Our target is a cupin domain-containing protein from Actinomycetota. The site we are looking at is built mostly from strands and loops: a hydrophobic surface with charged residues around it, and a polar region lined with histidines.

Here is the target sequence: MTNIEEPLFDEAREEPGFRARRARLGRQAGSERLGASLWELAPGEAAYPYHYHLAEEELLIVLEGEPSLRTPTGWRQLHHGEVVGFLRGEDGSHQILNRTEETVRFLAISTSGEPDLVMYPDSGKLGAFQRLPEGDGLRAMFRLADAVDYHDGEVPPANR

And here is our starting design, a minibinder of 63 residues: GFDPDGSDNADVMLLTEEGTKNPKMAQQLIDVLEIALAKNGYLLSEEIVAAVKAMIAELKAMQ

Predicted complex (target, then binder):
């Protein structure tokens, strides 16, 4: 049975600086149009890169610890029970970092099921995502710098 | 799966070629990109919209 007090972690991320555990509670509970994930961060780790969504709106609820939140206006510390919203678009850009020496847990709730683009301003990337009720869904990552101009690589014909 | 490094030409071609090697995945990517732009593209700068349109065009051309 899905329970936020006894979460079943079904994903672990091992990238240094981004080590985290996630319980995909929405998927475990059979939700189709709402995402719900419980995130757990050890000291010094971030949950994900700084990003914003085109389709998904998110709520974040602090369950344990005091994570640092980055938004376009900078970093601030969050406290137990705080609720923060992230609208679609650049103003909803965010990243969560555990700068404390204690475990952090937060609940992330989102609208889900729509095709989405996720922008990663720090690295100049975008992701194309579609979540599915089963399986991992569609996920593709693109670098914006790799989108080429129409004439890139073309050489004018030699004059005669 | 993209090559993480490359020239401007190679990066775009590798992305497009990998996507088009699986016709179902390539069409799914086109669909996601087109739907996302149509519904929510107003949230993006003109430069990013142009880049996404270029990505769509490359994917379609490789099919």
């Amino acid at each position: 049975m899905t329970n936020i007090e006894e979460p079943l972690f079904d994903e672990a991320r091992e990238e240094p600086g981004f080590r985290a555990r996630r319980a995909r509670l929405g998927r475990q509970a059979g939700s189709e149009r709402l995402g719900a994930s419980l995130w757990e961060l050890a000291p010094g780790e971030a949950a994900y890169p700084y990003h914003y969504h085109l389709a998904e709106e998110e709520l974040l609820i602090v369950l344990e610890g005091e994570p640092s939140l980055r938004t376009p206006t900078g970093w601030r510390q969050l406290h137990h029970g705080e609720v923060v919203g992230f609208l679609r678009g650049e103003d909803g850009s965010h990243q969560i970092l555990n700068r404390t020496e204690e475990t952090v847990r937060f609940l992330a709730i989102s609208t889900s099921g729509e095709p989405d683009l996720v922008m990663y301003p720090d690295s100049g990337k975008l992701g194309a995502f579609q979540r599915l009720p089963e399986g991992d869904g569609l996920r593709a990552m693109f670098r914006l710098a790799d989108a080429v101009d129409y004439h890139d690589g073309e050489v004018p014909p030699a004059n005669r | 799966g993209f090559d993480p490094d490359g020239s401007d030409n190679a990066d775009v071609m590798l992305l497009t070629e990998e996507g088009t090697k699986n016709p179902k995945m390539a069409q799914q990517l086109i669909d996601v990109l087109e739907i996302a732009l149509a519904k929510n593209g107003y949230l993006l700068s003109e430069e990013i919209v142009a880049a996404v349109k270029a990505m769509i065009a490359e994917l379609k051309a490789m099919q």

All the structures and binding effects here are model predictions, and experiments might show something different.

At the start, the binder's second helix lays L29, V32, L33 and A36 across a target surface that includes P115, L117, L138, A140 and F142. Further along, binder K39 pairs with target E114, while binder N40, Y42 and L43 gather around target L54 and R88. The third helix contributes I48 and M55. Each trial mutates the best design so far, the current lead, and is compared with it.

We begin with D8→N, and the variant is predicted to bind about as strongly as the starting design. The binder shifts, but neither side chain at this loop position holds a steady contact, so removing the charge seems to matter little. We keep aspartate.

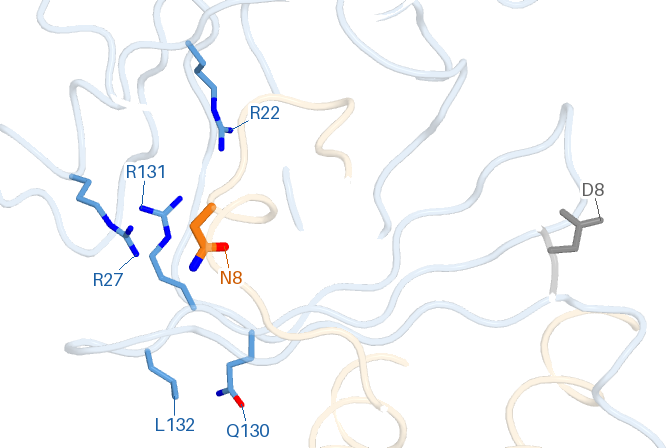
Here is D8→N near target R22, R27 and R131, with the old binder overlaid on the new pose, the old side chain gray, the new one orange and target residues blue. In every panel, a dashed line is a polar contact in that particular model; the text goes by what most predictions agree on, which may be fewer bonds.

For D8→Y, the prediction is essentially no change in affinity. Tyrosine reaches target R139, and the shifted binder adds a hydrogen bond from its F2 backbone to target H51 and a salt bridge from its D3 to target R13. Extra contacts, then, need not make a better design.

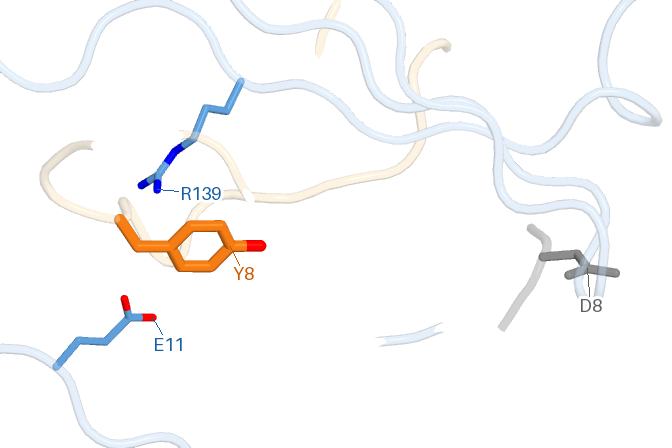
This overlay shows D8→Y with target E11 and R139.

Our calculations indicate that N40→F disfavors complex formation. This asparagine in the second helix hydrogen bonds to target R88 and the backbone of target L54. Phenylalanine rests against target L54, A55 and E114 but can make neither bond, and binder Y42 loses its own bond to that arginine. The lost polar network probably explains the cost.

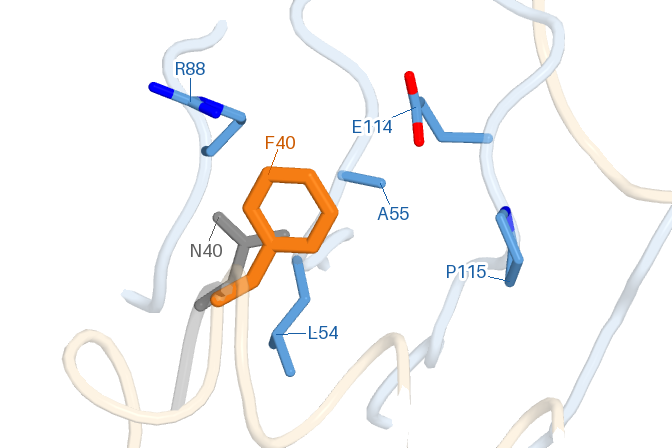
We see N40→F among target L54, A55, R88 and E114.

D8→I/L43→K appears, in the model, to impair binding severely. No reliable pose emerges, so we can only reason from the old contacts. Binder D8 has no steady partner, whereas L43 nestles against target L54, R88 and G89. A lysine beside that arginine is a plausible culprit, though the pair does not isolate it.

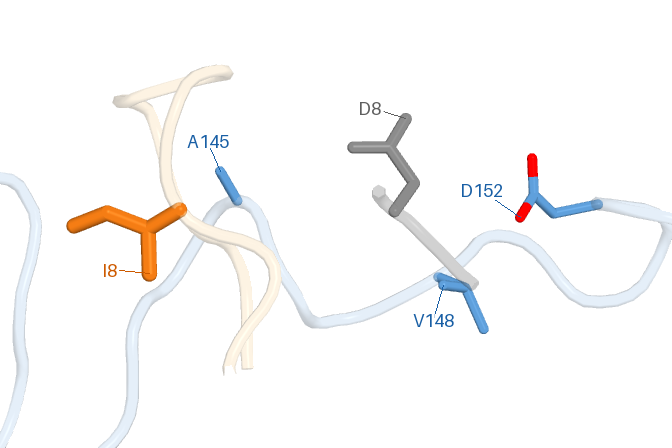
Here D8→I is laid onto the earlier pose, with target A145, V148 and D152.

Next we assess A36→S, and this variant is predicted to bind more strongly than the current lead. Serine sits in the second helix against target L117, just as alanine does. The binder shifts and its M55 leaves target L126, but the contacts do not explain the gain. We carry A36→S forward.

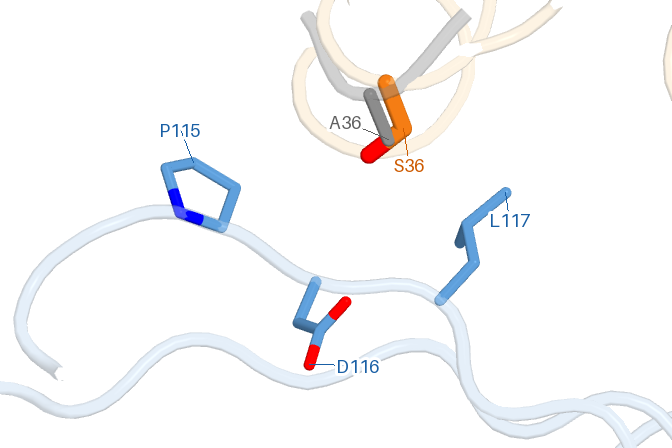
This is A36→S beside target P115, D116 and L117.

With M13→V, computed affinity stays about level. Both side chains lean from the binder's loop onto target A140. The valine variant adds a backbone hydrogen bond with target M141, to no evident benefit, and methionine stays.

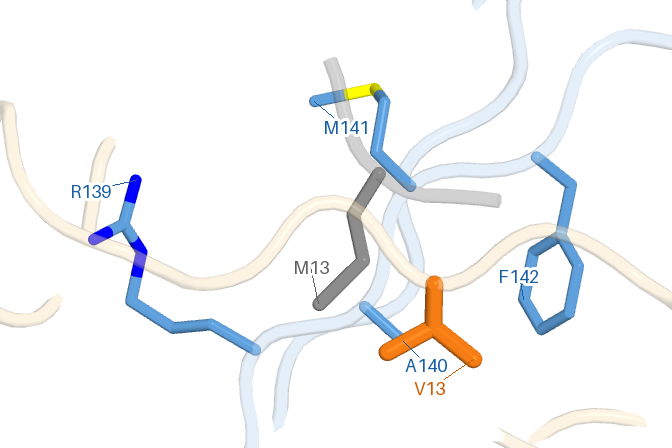
M13→V is shown along target R139, A140, M141 and F142.

The calculations indicate that I48→Y/M55→W strongly disfavors the complex. Both positions in the third helix keep their partners, with tyrosine adding target L144 to M119, and tryptophan adding target L126 and R143. The binder moves, perhaps to accommodate the bulky rings, but the contacts alone do not explain the loss, and we cannot assign it to either mutation.

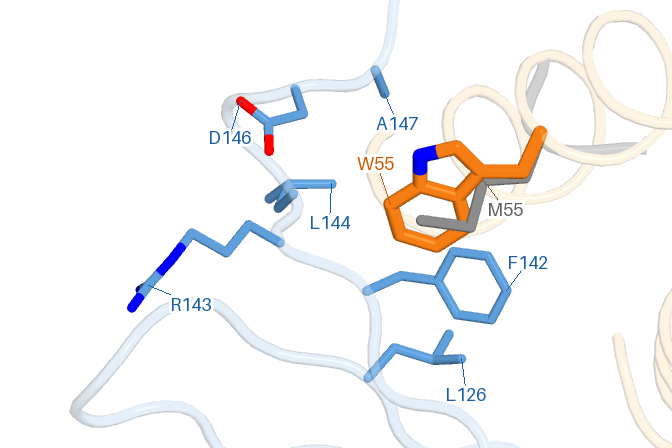
Here is M55→W among target L126, F142, R143, L144 and A147.

D3→R/N40→R appears to weaken predicted binding. In the loop, binder position 3 gives up its salt bridge to target R22. Binder R40 trades the asparagine's hydrogen bonds for one to the backbone of target P115 and a salt bridge with target E114, which binder K39 no longer holds. Either mutation could be responsible, although both losing variants at position 40 disrupt the same bonds.

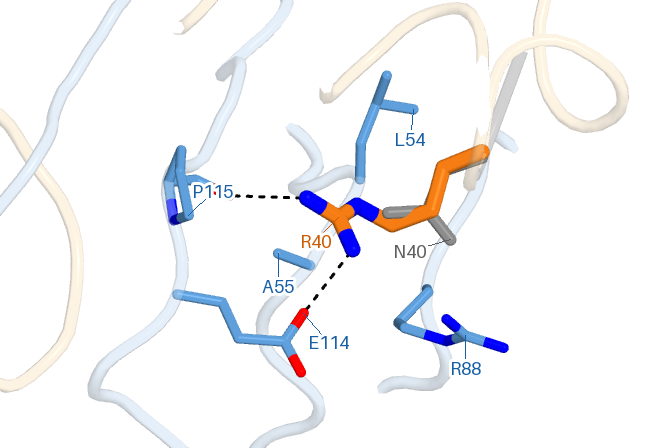
We see N40→R with target L54, R88, E114 and P115.

When we assess K39→R, it is expected to bind about as well as the current lead. Arginine preserves the salt bridge from the second helix to target E114, so the two positive side chains look interchangeable. Lysine stays.

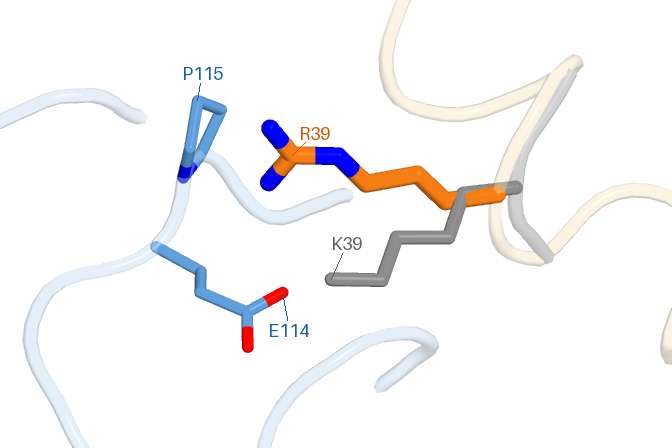
This view shows K39→R beside target E114 and P115.

For A51→G, the model gives a large loss in affinity. Alanine only grazes target L144 and A147, and glycine still grazes the latter. Yet the binder shifts, losing the bridge from its K39 to target E114 and the bond from its N40 to target L54. Glycine may loosen the third helix, with effects that spread across the interface.

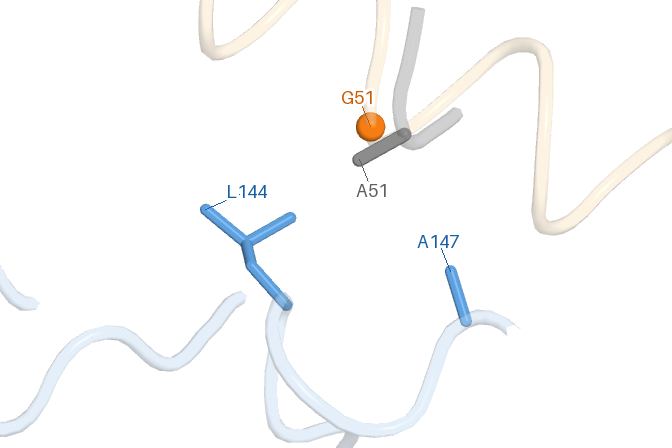
Here is A51→G opposite target L144 and A147.

Our calculations find F2→Y roughly neutral toward complex formation. Near the binder's N-terminus, phenylalanine lies against target R139, while tyrosine lies against target R13 and hydrogen bonds to it. That looks like an even trade, and we leave it behind.

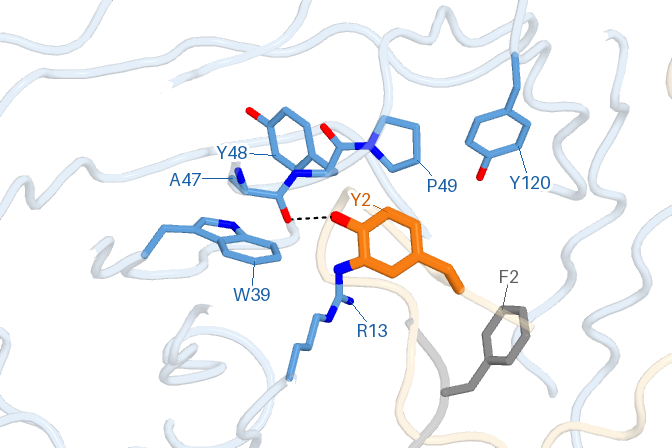
This overlay shows F2→Y with target R13, W39, Y48 and Y120.

D5→R/S36→Y appears to damage modelled binding badly, and the variant cannot be placed with confidence. In the current lead, loop residue D5 sits near target E58, so reversing its charge might seem attractive. But arginine is much longer, and tyrosine brings a large ring to where serine meets target L117. Crowding at either position is possible.

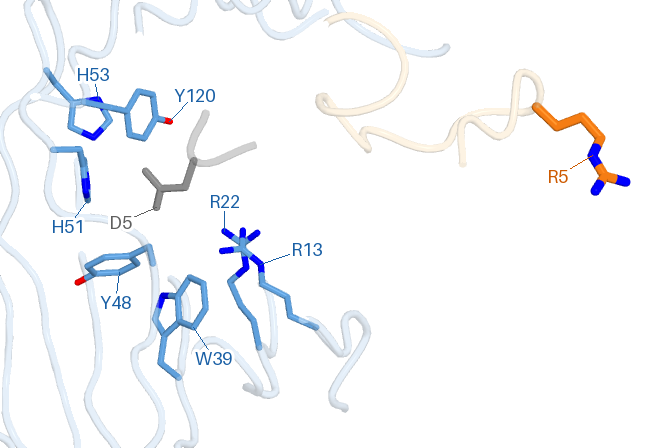
D5→R is laid onto the earlier pose, among target W39, Y48, H51 and H53.

Turning to K39→Y, we find predicted binding about as strong as the current lead's. Tyrosine loses the salt bridge to target E114 and finds no steady replacement, which suggests the bridge is dispensable. The current lead is unchanged.

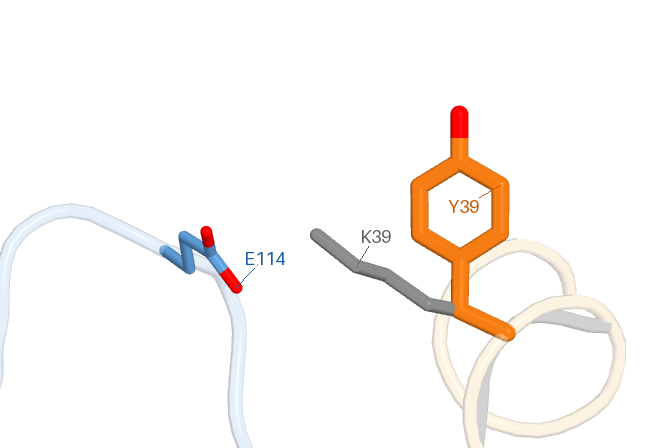
We see K39→Y with target E114.

For M25→R/M55→R, the computed result is a gain in affinity. In the second helix, position 25 goes from brushing target L138 to brushing target D136 and G137 too. Position 55 keeps target F142 but releases L144 and A147. As the binder shifts, its D3 pairs with target R13, its Q28 bonds to the backbone of target D136, and its L33 meets target F142. The benefit may lie in this reseating, and we carry both mutations forward without crediting either alone.

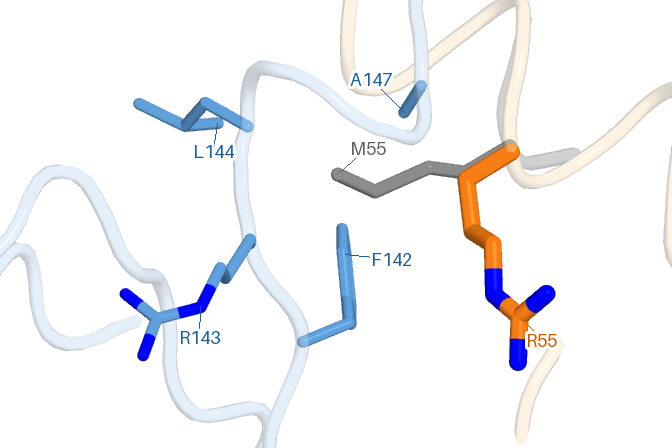
Here is M55→R near target F142, R143, L144 and A147.

On this new background, the calculations indicate that K39→R is about neutral. The bridge to target E114 persists, while binder D3 moves away from both target E11 and R22. Again we keep lysine.

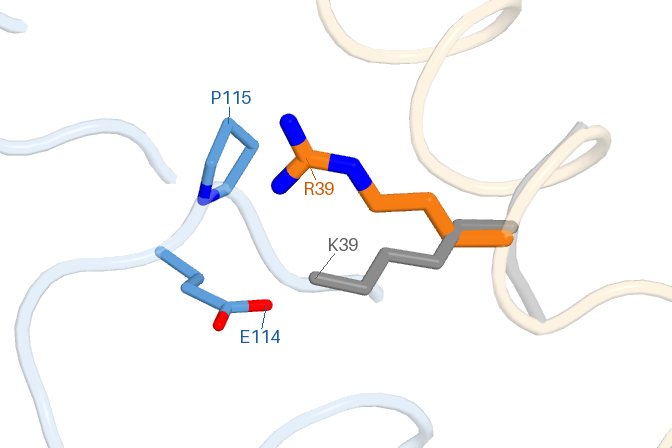
K39→R is shown with target E114 and P115.

G1→S appears to have little effect on predicted binding. The terminal glycine's backbone hydrogen bonds to target Y48, E58 and H94, whereas serine holds no lasting contact, and binder D3 loses its bridge to target R13. Perhaps this end of the binder has several comparable arrangements. Glycine stays.

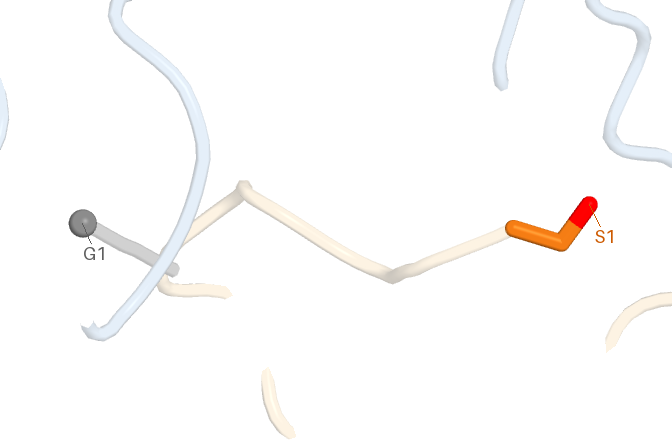
This overlay shows G1→S, with no target residue close enough to draw.

We assess L29→R, and it is predicted to bind far less strongly than the current lead. Leucine reaches from the second helix to target L138 and A140. With arginine there is no trustworthy pose, probably because burying a charge against that hydrophobic surface is costly.

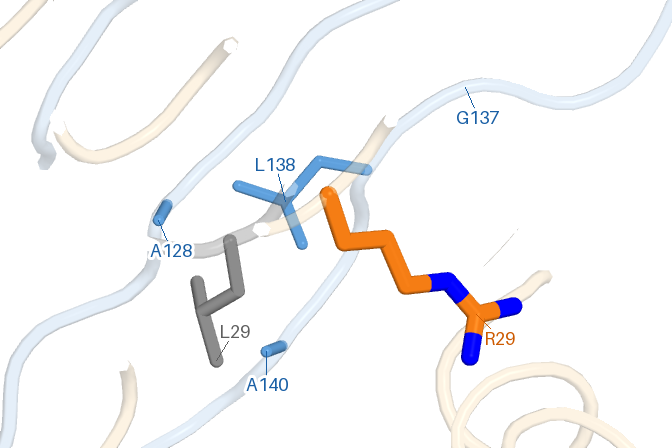
Here is L29→R with target A128, G137, L138 and A140.

For M13→P, the prediction is a gain in affinity. In the current lead, M13 makes backbone hydrogen bonds with target G137 and R139. Proline, which has no amide hydrogen, only skims the latter. But the binder resettles: its D8 forms a salt bridge with target R131, its V12 backbone bonds to target R139, and its L14 rests on target A140. Proline's rigidity may favor a loop shape that serves its neighbors. We carry it forward.

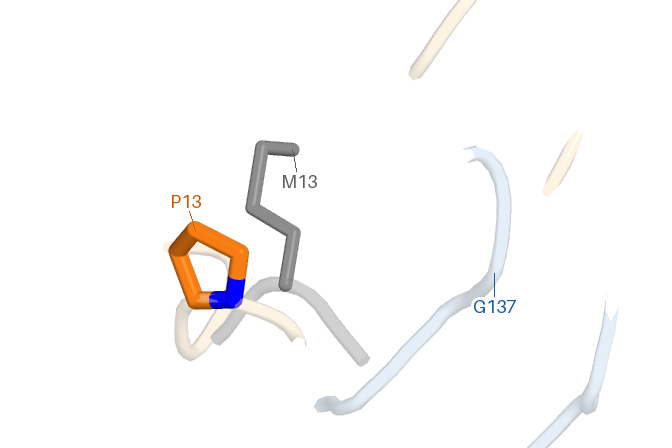
We see M13→P beside target G137.

Our calculations indicate that L29→F/L33→I disfavors the complex. Phenylalanine adds target A128 and F142 to leucine's partners, while position 33 switches from target F142 to L117. The loop gains hydrogen bonds, but binder D8 loses target R131 and binder V32 leaves target P115. Both replacements are hydrophobic, so shape is the likely issue, at one position or both.

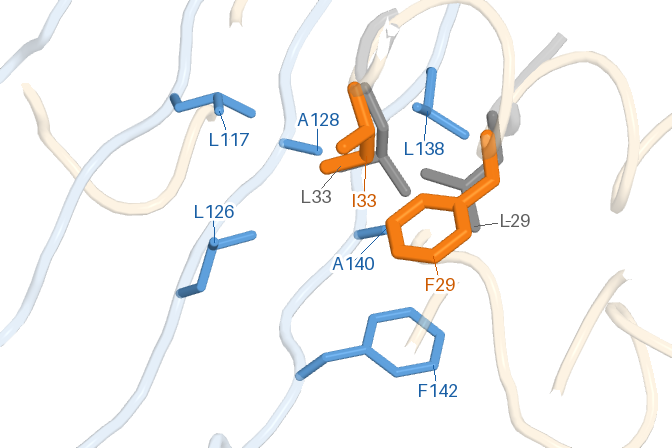
This is L29→F/L33→I against target L117, A128, L138, A140 and F142.

The best design overall therefore carries M13→P/M25→R/A36→S/M55→R. It is predicted to bind far better than the start, with a confidently modelled interface.

Here is its sequence: GFDPDGSDNADVPLLTEEGTKNPKRAQQLIDVLEISLAKNGYLLSEEIVAAVKARIAELKAMQ

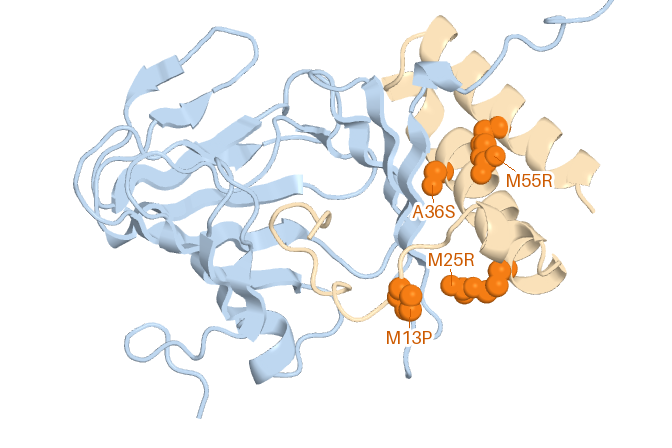
In the whole complex, the target is pale blue and the binder pale orange, with side chains that differ from the start as orange spheres.

So what does this target want from a binder? The predictions favor a second helix with aliphatic side chains at 29, 32 and 33, covering target P115, L138, A140 and F142, and a small residue at 36 against target L117, serine ahead of alanine. Around target L54 and R88, they favor keeping the hydrogen bonds of binder N40 and Y42, with L43 alongside. In the third helix, they favor isoleucine at 48 against target M119 and alanine at 51. They also prefer proline at 13 in the loop and, taken together, arginines at 25 and 55.

Binder positions 1, 2, 8 and 39 tolerate the single mutations tried, although D8 finds its salt bridge only later. The predictions argue against a charge at 29, glycine at 51 and phenylalanine at 40. Less certainly, since these come in pairs, they argue against arginine at 3, 5 or 40, lysine at 43, isoleucine at 33, and aromatic rings at 29, 36, 48 or 55.